# Designing a minibinder for an archaeal helix-turn-helix regulator

The target is a helix-turn-helix transcriptional regulator from Candidatus Bathyarchaeota archaeon.

Target sequence: MEENLKKEIVQHITKNLLDIQILRIINKQPTWGYQIKKQIEAMSGLKIRHGALYPLLQKLENKGLITSQKQQQGKRTRKMYTLTEKEKNT

Starting binder: SGRVYMEYLAESEEDADKVEAYLKKNAVLSIDKENVWEPFLLVVKDELVIVDMYLSDEGVVVEIDSDDSEAGLIAAKILRKYGKLKELYKQIN

Here is the predicted structure of the unmutated complex.
Amino acid sequence: MEENLKKEIVQHITKNLLDIQILRIINKQPTWGYQIKKQIEAMSGLKIRHGALYPLLQKLENKGLITSQKQQQGKRTRKMYTLTEKEKNT
Amino acid sequence: SGRVYMEYLAESEEDADKVEAYLKKNAVLSIDKENVWEPFLLVVKDELVIVDMYLSDEGVVVEIDSDDSEAGLIAAKILRKYGKLKELYKQIN
Repeated sequence: MEENLKKEIVQHITKNLLDIQILRIINKQPTWGYQIKKQIEAMSGLKIRHGALYPLLQKLENKGLITSQKQQQGKRTRKMYTLTEKEKNT
Repeated sequence: SGRVYMEYLAESEEDADKVEAYLKKNAVLSIDKENVWEPFLLVVKDELVIVDMYLSDEGVVVEIDSDDSEAGLIAAKILRKYGKLKELYKQIN
């Protein structure tokens, strides 16, 4: 029981720090959302839901820290994310 | 019952389309053309089941998340009747 509570606390903290982890991943190379999810999961040992990650990516883009390019694949789309010149220069 | 989280890979785009068609017909949705992320919300045995579909490197993933593991497992069984889904991950707490 205590171990499950510690895991829940670690998961909560990790989600609150995701912005920094996302920026570190994208800084290394342009990355699309699924790859960001998998890299965060590999680093943290925690599953990150697509629905938790995607709004954070949108928030970072709205703040001008990252930008995205859409790619259509069949009936579905995906976004490739890169750092903006604002984030690169600071 | 406890919480469940599952990831499935649709075995083909046709399988993903069939699962998506079921969800569009049967899920409780608020569809807004301006929304960027819109999961499907199913009600199974009076419990809420969140279903998300997105592209991966290997094809379309179907994520199933519920605070009630029985409802989530039933939802997975229903979706697998409509499309071939390979289990990638399951966690029941």

Nothing here is measured: every structure and every effect on binding is a computed prediction.

## 1. E20Q/E63K/D65H

What E20Q/E63K/D65H does to predicted binding is weaken it greatly. In the starting binder, helix residue E20 forms a salt bridge with target R76. On the fourth strand, E63 hydrogen-bonds to the backbone of target H50, and D65 pairs with target R49. The candidate has no reliable placement on the target. Stripping acids from a binder facing arginines is a plausible cause, though the edits cannot be judged separately.

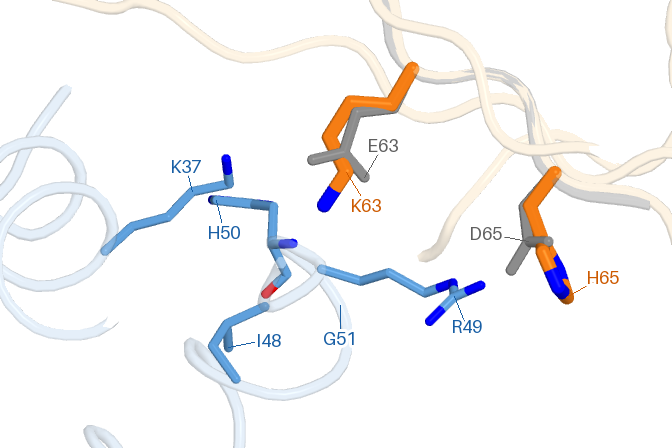
E63K and D65H overlaid on the earlier pose near target K37, R49 and H50, with old side chains gray, new ones orange and target residues blue. Only one of the repeated predictions is pictured each time, with dashes for its possible hydrogen bonds; the description keeps to bonds found in a majority of the models.

## 2. E7D/D17Y

This candidate carries E7D/D17Y and is predicted to underperform the parent sequence, still the starting binder. E7, on the first strand, forms salt bridges with target K37 and K47, while helix residue D17 pairs with target K75 and R76. Aspartate shortens the reach of one acid and tyrosine removes the other. Either could explain why the binding pose becomes uncertain.

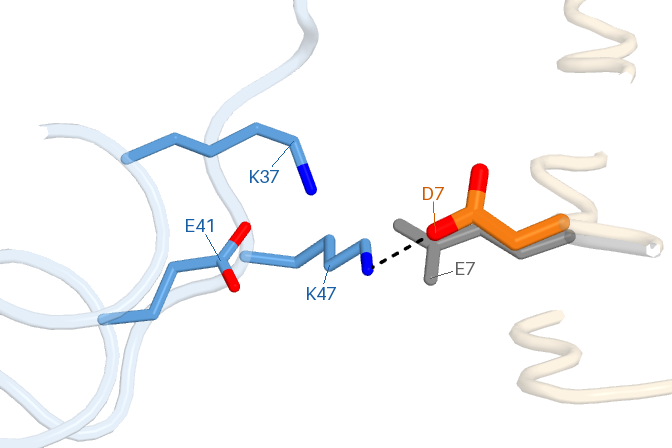
E7D with target K37, E41 and K47.

## 3. Y5E

Y5E, within the binder's first strand, disfavors modelled binding. The tyrosine lies against target K47 and R49. Glutamate might seem a natural partner for them, yet no dependable pose emerges. Lysine and arginine also have long hydrocarbon stems, and a small acid probably cannot replace the surface that tyrosine offers them.

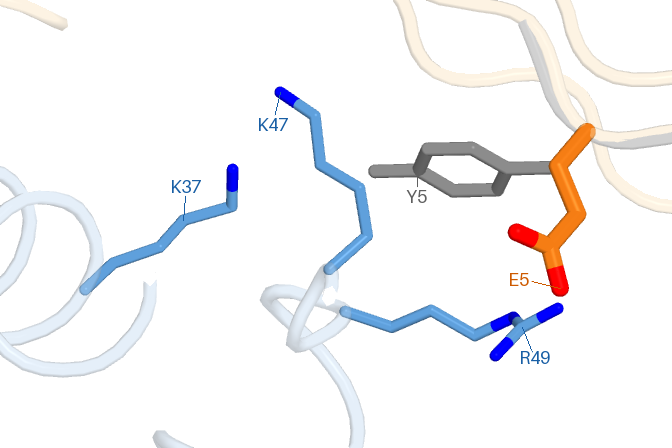
Y5E overlaid on the earlier pose, with target K37, K47 and R49.

## 4. Y5M/E7K

The computed effect of Y5M/E7K on binding is strongly unfavorable. Methionine removes the ring beside target K47 and R49, and lysine puts a positive charge where E7 pairs with target K37 and K47. The complex can no longer be modelled with confidence. Repulsion and poorer packing may both contribute.

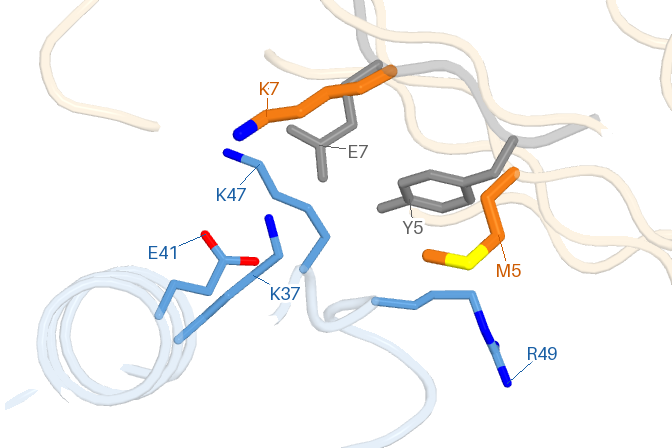
Y5M and E7K with target K37, E41, K47 and R49.

## 5. E13D/S56R

Following E13D/S56R, predicted binding is reduced. In the parent sequence, helix residue E13 forms a salt bridge with target R76, and S56, on the third strand, touches target Y34. The new pose is unresolved. A shorter acid may not reach its partner, or a bulky cation may suit this basic surface poorly.

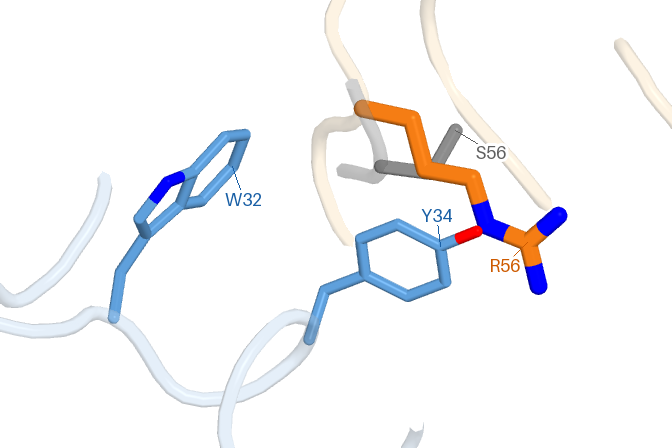
S56R with target W32 and Y34.

## 6. L29K/S56N

The predicted binding verdict for L29K/S56N is an improvement. Binder loop position 29 has no lasting target contact with either side chain. N56 stays against target Y34, as serine does, and its backbone adds a hydrogen bond to target Q73. A modest polar residue appears to fit here, although L29K could contribute indirectly. Both edits enter the parent sequence.

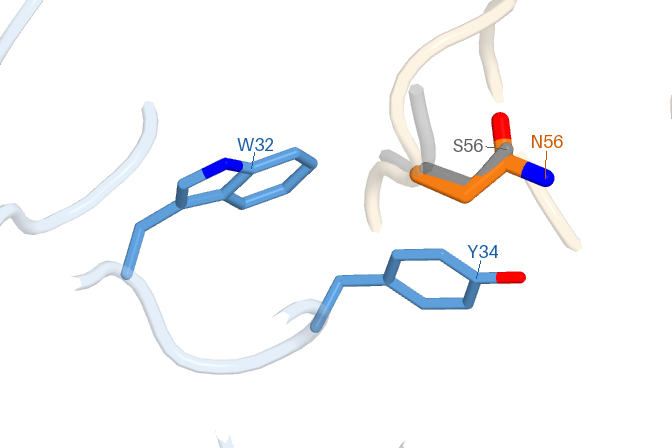
S56N with target W32 and Y34.

## 7. Y54K/L55V

Y54K/L55V is expected to weaken binding sharply. Both positions lie on the binder's third strand, where Y54 rests against target Y34 and H50, and L55 nestles among target Q73, R76, T77 and R78. The candidate finds no convincing pose. Replacing a ring with a charge while shortening its neighbor probably dismantles much of this packing.

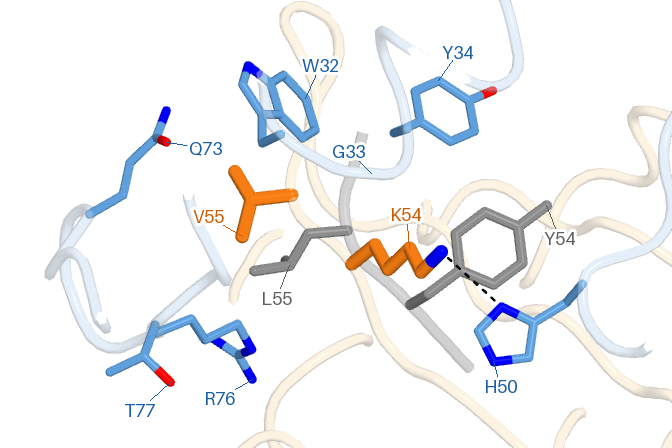
Y54K and L55V with target residues including Y34, H50, Q73 and R76.

## 8. E47V

The binder carrying E47V outperforms the parent sequence in modelled binding, and the edit is kept. Neither side chain at this third-strand position makes a persistent target contact, so contacts do not explain the gain. Valine favors strands and might steady the binder's sheet.

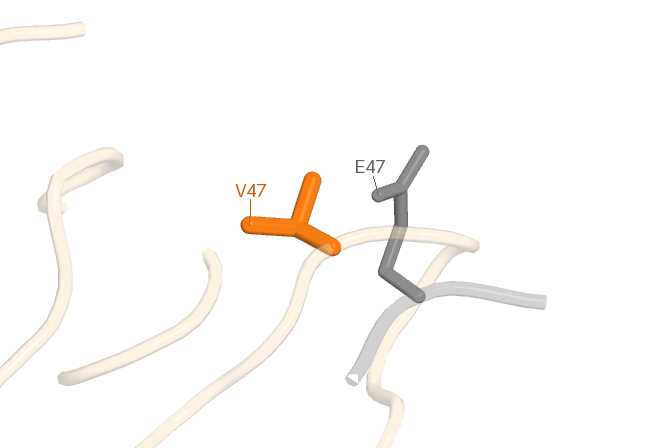
E47V, with no target residue near enough to be drawn.

## 9. N35E

N35E has an essentially neutral influence on predicted binding. The loop asparagine only grazes target Y54, and glutamate makes no sustained contact. Among other shifts, the salt bridge to target R49 passes from binder D65 to D52, and binder N56 loses its bond to target Q73. These exchanges seem to balance, and the parent sequence stays unchanged.

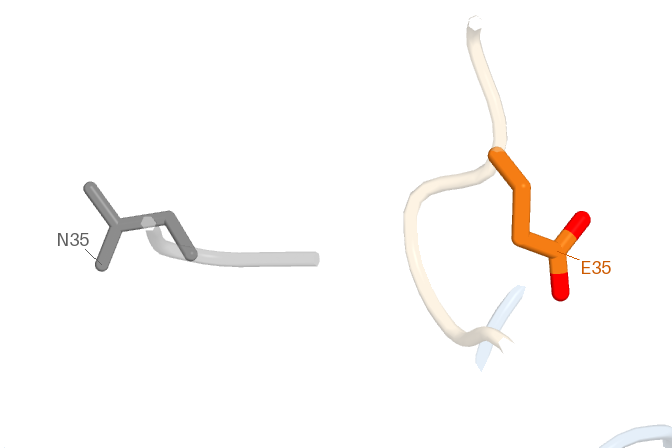
N35E, with the old binder overlaid on the new pose and no target residue near enough to be drawn.

## 10. E13G/E58M/D65N

For E13G/E58M/D65N, the expected effect on binding is highly unfavorable. Binder E13 now touches target G74 and hydrogen-bonds to the backbone of K75. Loop residue E58 brushes target Q73, and D65 pairs with target R49. With all these acids gone, the pose is uncertain. Lost charge attraction is a possible cause, as is glycine loosening the helix.

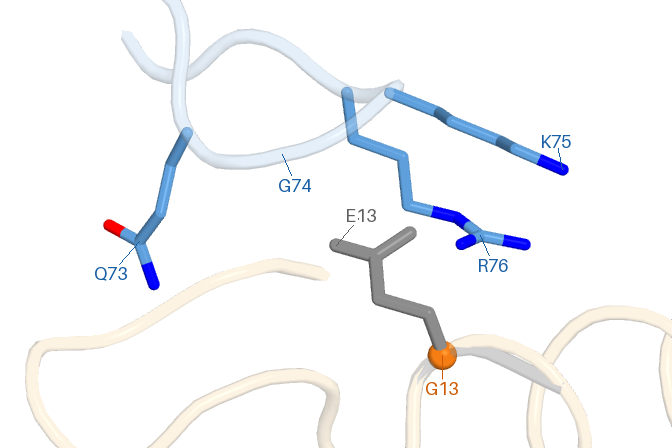
E13G overlaid on the earlier pose, with target Q73, G74, K75 and R76.

## 11. G59N

With G59N, computed binding is greatly reduced. Both residues at this fourth-strand position make only glancing contact with target Q73. Nearby, binder D57 trades its salt bridge with target R78 for a backbone hydrogen bond, and the link to target Q73 moves from binder N56 to E58. Binder Y5 also leaves target K47. Glycine may permit a local backbone shape that asparagine disturbs.

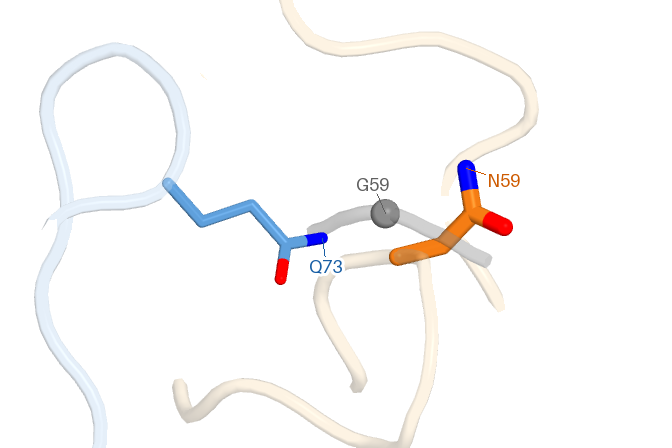
G59N with target Q73.

## 12. N35L/E63D

For N35L/E63D, the modelled verdict is worse binding. Binder L35 has no regular target contact. In the parent sequence, E63 pairs with target K37, lies along R49 and hydrogen-bonds to the H50 backbone, whereas D63 merely skims H50. Since the charge is retained, glutamate's extra reach looks important, though N35L may share responsibility.

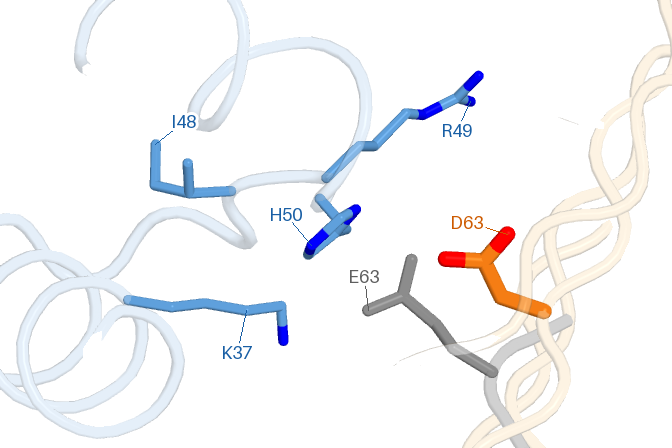
E63D with target K37, I48, R49 and H50.

## 13. E11K/N35E/I50Y

What E11K/N35E/I50Y does to predicted binding is strengthen it greatly. Binder loop residues K11 and E35 hold no stable target contacts. On the third strand, Y50 preserves isoleucine's contact with target R49 and adds a hydrogen bond to the backbone of target G51. Binder R3 gains a bond to the target K47 backbone and E7 to target Y34, while the bond from binder N56 to target Q73 disappears.

Tyrosine's combination of ring and hydroxyl is an attractive explanation, especially as N35E alone is neutral, but I50Y is never tested by itself. All three edits are carried forward.

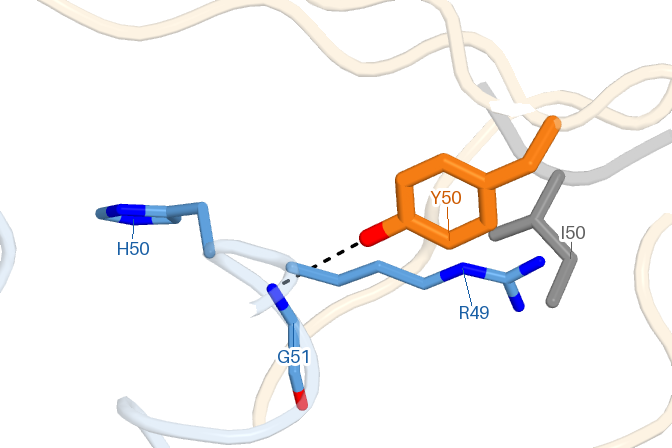
I50Y with target R49, H50 and G51.

## 14. L55D

Carrying L55D, the binder is expected to fall far short of the parent sequence. Leucine contacts target Q73, R76, T77 and R78, but aspartate retains only Q73 and forms no salt bridge with either arginine. This site apparently needs nonpolar bulk despite the surrounding charge, consistent with the result for Y54K/L55V.

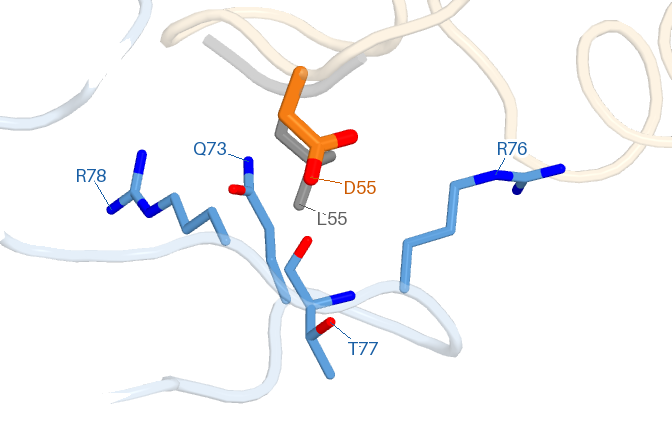
L55D with target Q73, R76, T77 and R78.

## 15. Y5R

Y5R strongly disfavors predicted binding. Binder Y5 now hydrogen-bonds to target K37 and rests against K47. Arginine keeps the K47 contact, pairs with target E41 and bonds to the I48 backbone, but brings positive charge close to K37. Binder E7 also loses its bond to target Y34. Repulsion and the missing tyrosine plausibly outweigh the new contacts.

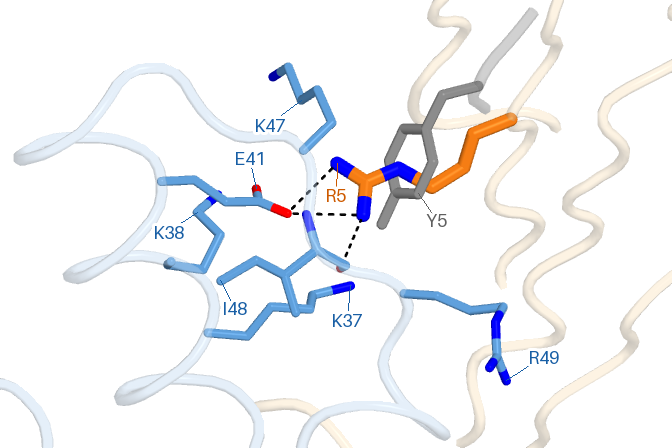
Y5R with target residues including K37, E41, K47 and I48.

## 16. A16V

The predicted effect of A16V on binding is unfavorable. Either residue at this helix position only brushes target R76. Elsewhere, binder E13 and D52 gain polar contacts, while W37 loses its packing against target H50 and Y54. Valine suits helices less well than alanine and may shift the fit, but the local contacts offer no clear explanation.

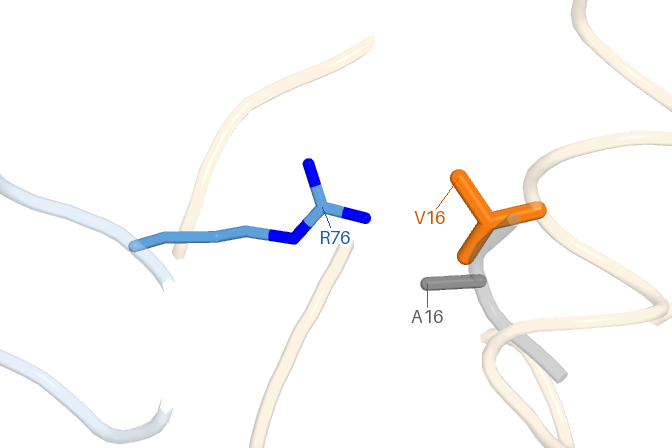
A16V with target R76.

## 17. Y5F/V36L

Following Y5F/V36L, modelled binding drops steeply. Binder F5 lies against target K47 and R49 but lacks the hydroxyl that bonds to K37. Loop residue V36 sits against target Y54, whereas leucine loses that contact and only grazes target T77. Binder Y50 also loses its bond to the target G51 backbone. Either edit could be responsible.

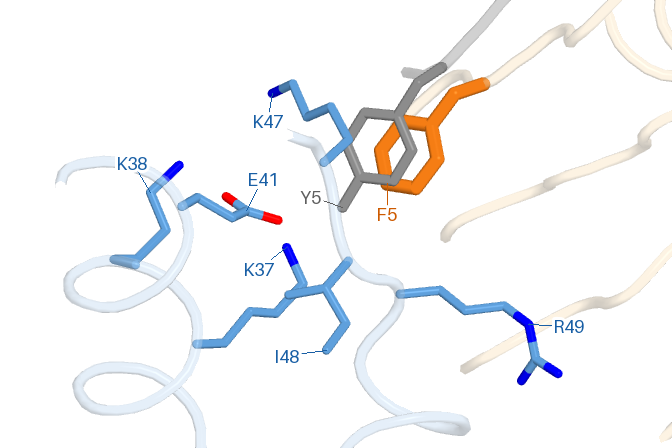
Y5F with target residues including K37, K47, I48 and R49.

## 18. Y5F

The computed verdict for Y5F alone is worse binding. The ring contacts target K47, I48 and R49, yet the hydrogen bond to K37 is gone, as is that from binder Y50 to target G51. The hydroxyl therefore appears to matter alongside the ring. This decline is smaller than with Y5F/V36L, suggesting that V36L adds its own cost.

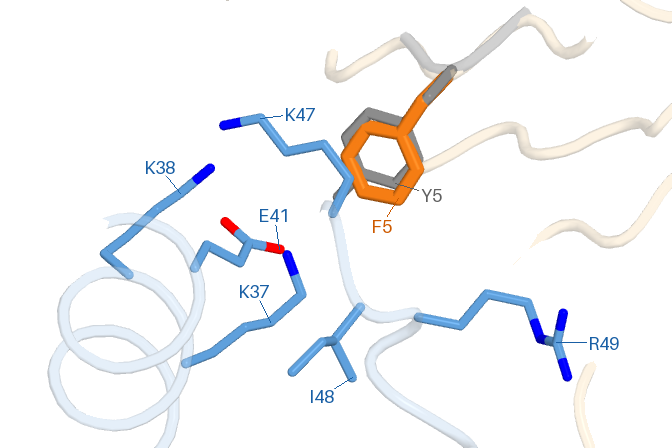
Y5F alone, with target residues including K37, K47, I48 and R49.

## 19. V60E

V60E is predicted to weaken binding severely. Valine, on the binder's fourth strand, rests against target R76. Glutamate could in principle pair with that arginine, but no trustworthy pose results. As at binder position 55, nonpolar contact seems more useful than another charge.

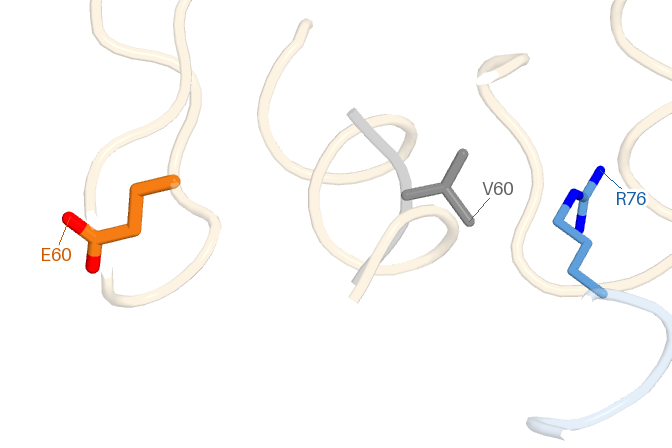
V60E overlaid on the earlier pose, with target R76.

## What the predictions favor

The best design overall is candidate 13, which differs from the start by E11K/L29K/N35E/E47V/I50Y/S56N. It has a confidently modelled interface and far better predicted binding than the starting binder.

Final binder: SGRVYMEYLAKSEEDADKVEAYLKKNAVKSIDKEEVWEPFLLVVKDVLVYVDMYLNDEGVVVEIDSDDSEAGLIAAKILRKYGKLKELYKQIN

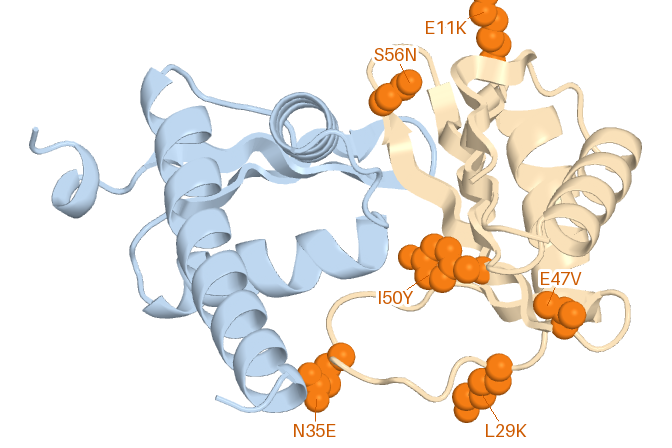
The final complex, with the target pale blue, the binder pale orange and side chains that differ from the start shown as orange spheres.

The predictions favor well-placed acids against this target's basic surface. Binder E7 pairs with target K37 and K38, D17 with K75 and R76, E20 with R76, D57 with R78, E63 with K37, and D65 with R49. Candidates that shorten, neutralize or reverse these acids fare worse, although those edits always come with others.

Alongside the acids, the models favor aromatic and nonpolar side chains. Tyrosines at binder positions 5 and 50 combine packing with hydrogen bonds, to target K37 and the G51 backbone respectively. Binder Y54, W37 and V36 cover the patch formed by target Y34, H50, G51 and Y54, while binder L55 and V60 lie against target R76. A small polar residue fits binder position 56, and valine helps at 47 without touching the target.

The predictions argue against replacing binder Y5, even with phenylalanine, and against enlarging A16, G59 or probably V36. They also argue against acids at binder positions 5, 55 and 60, where packing against the target's lysine and arginine side chains appears to count for more than matching their charge.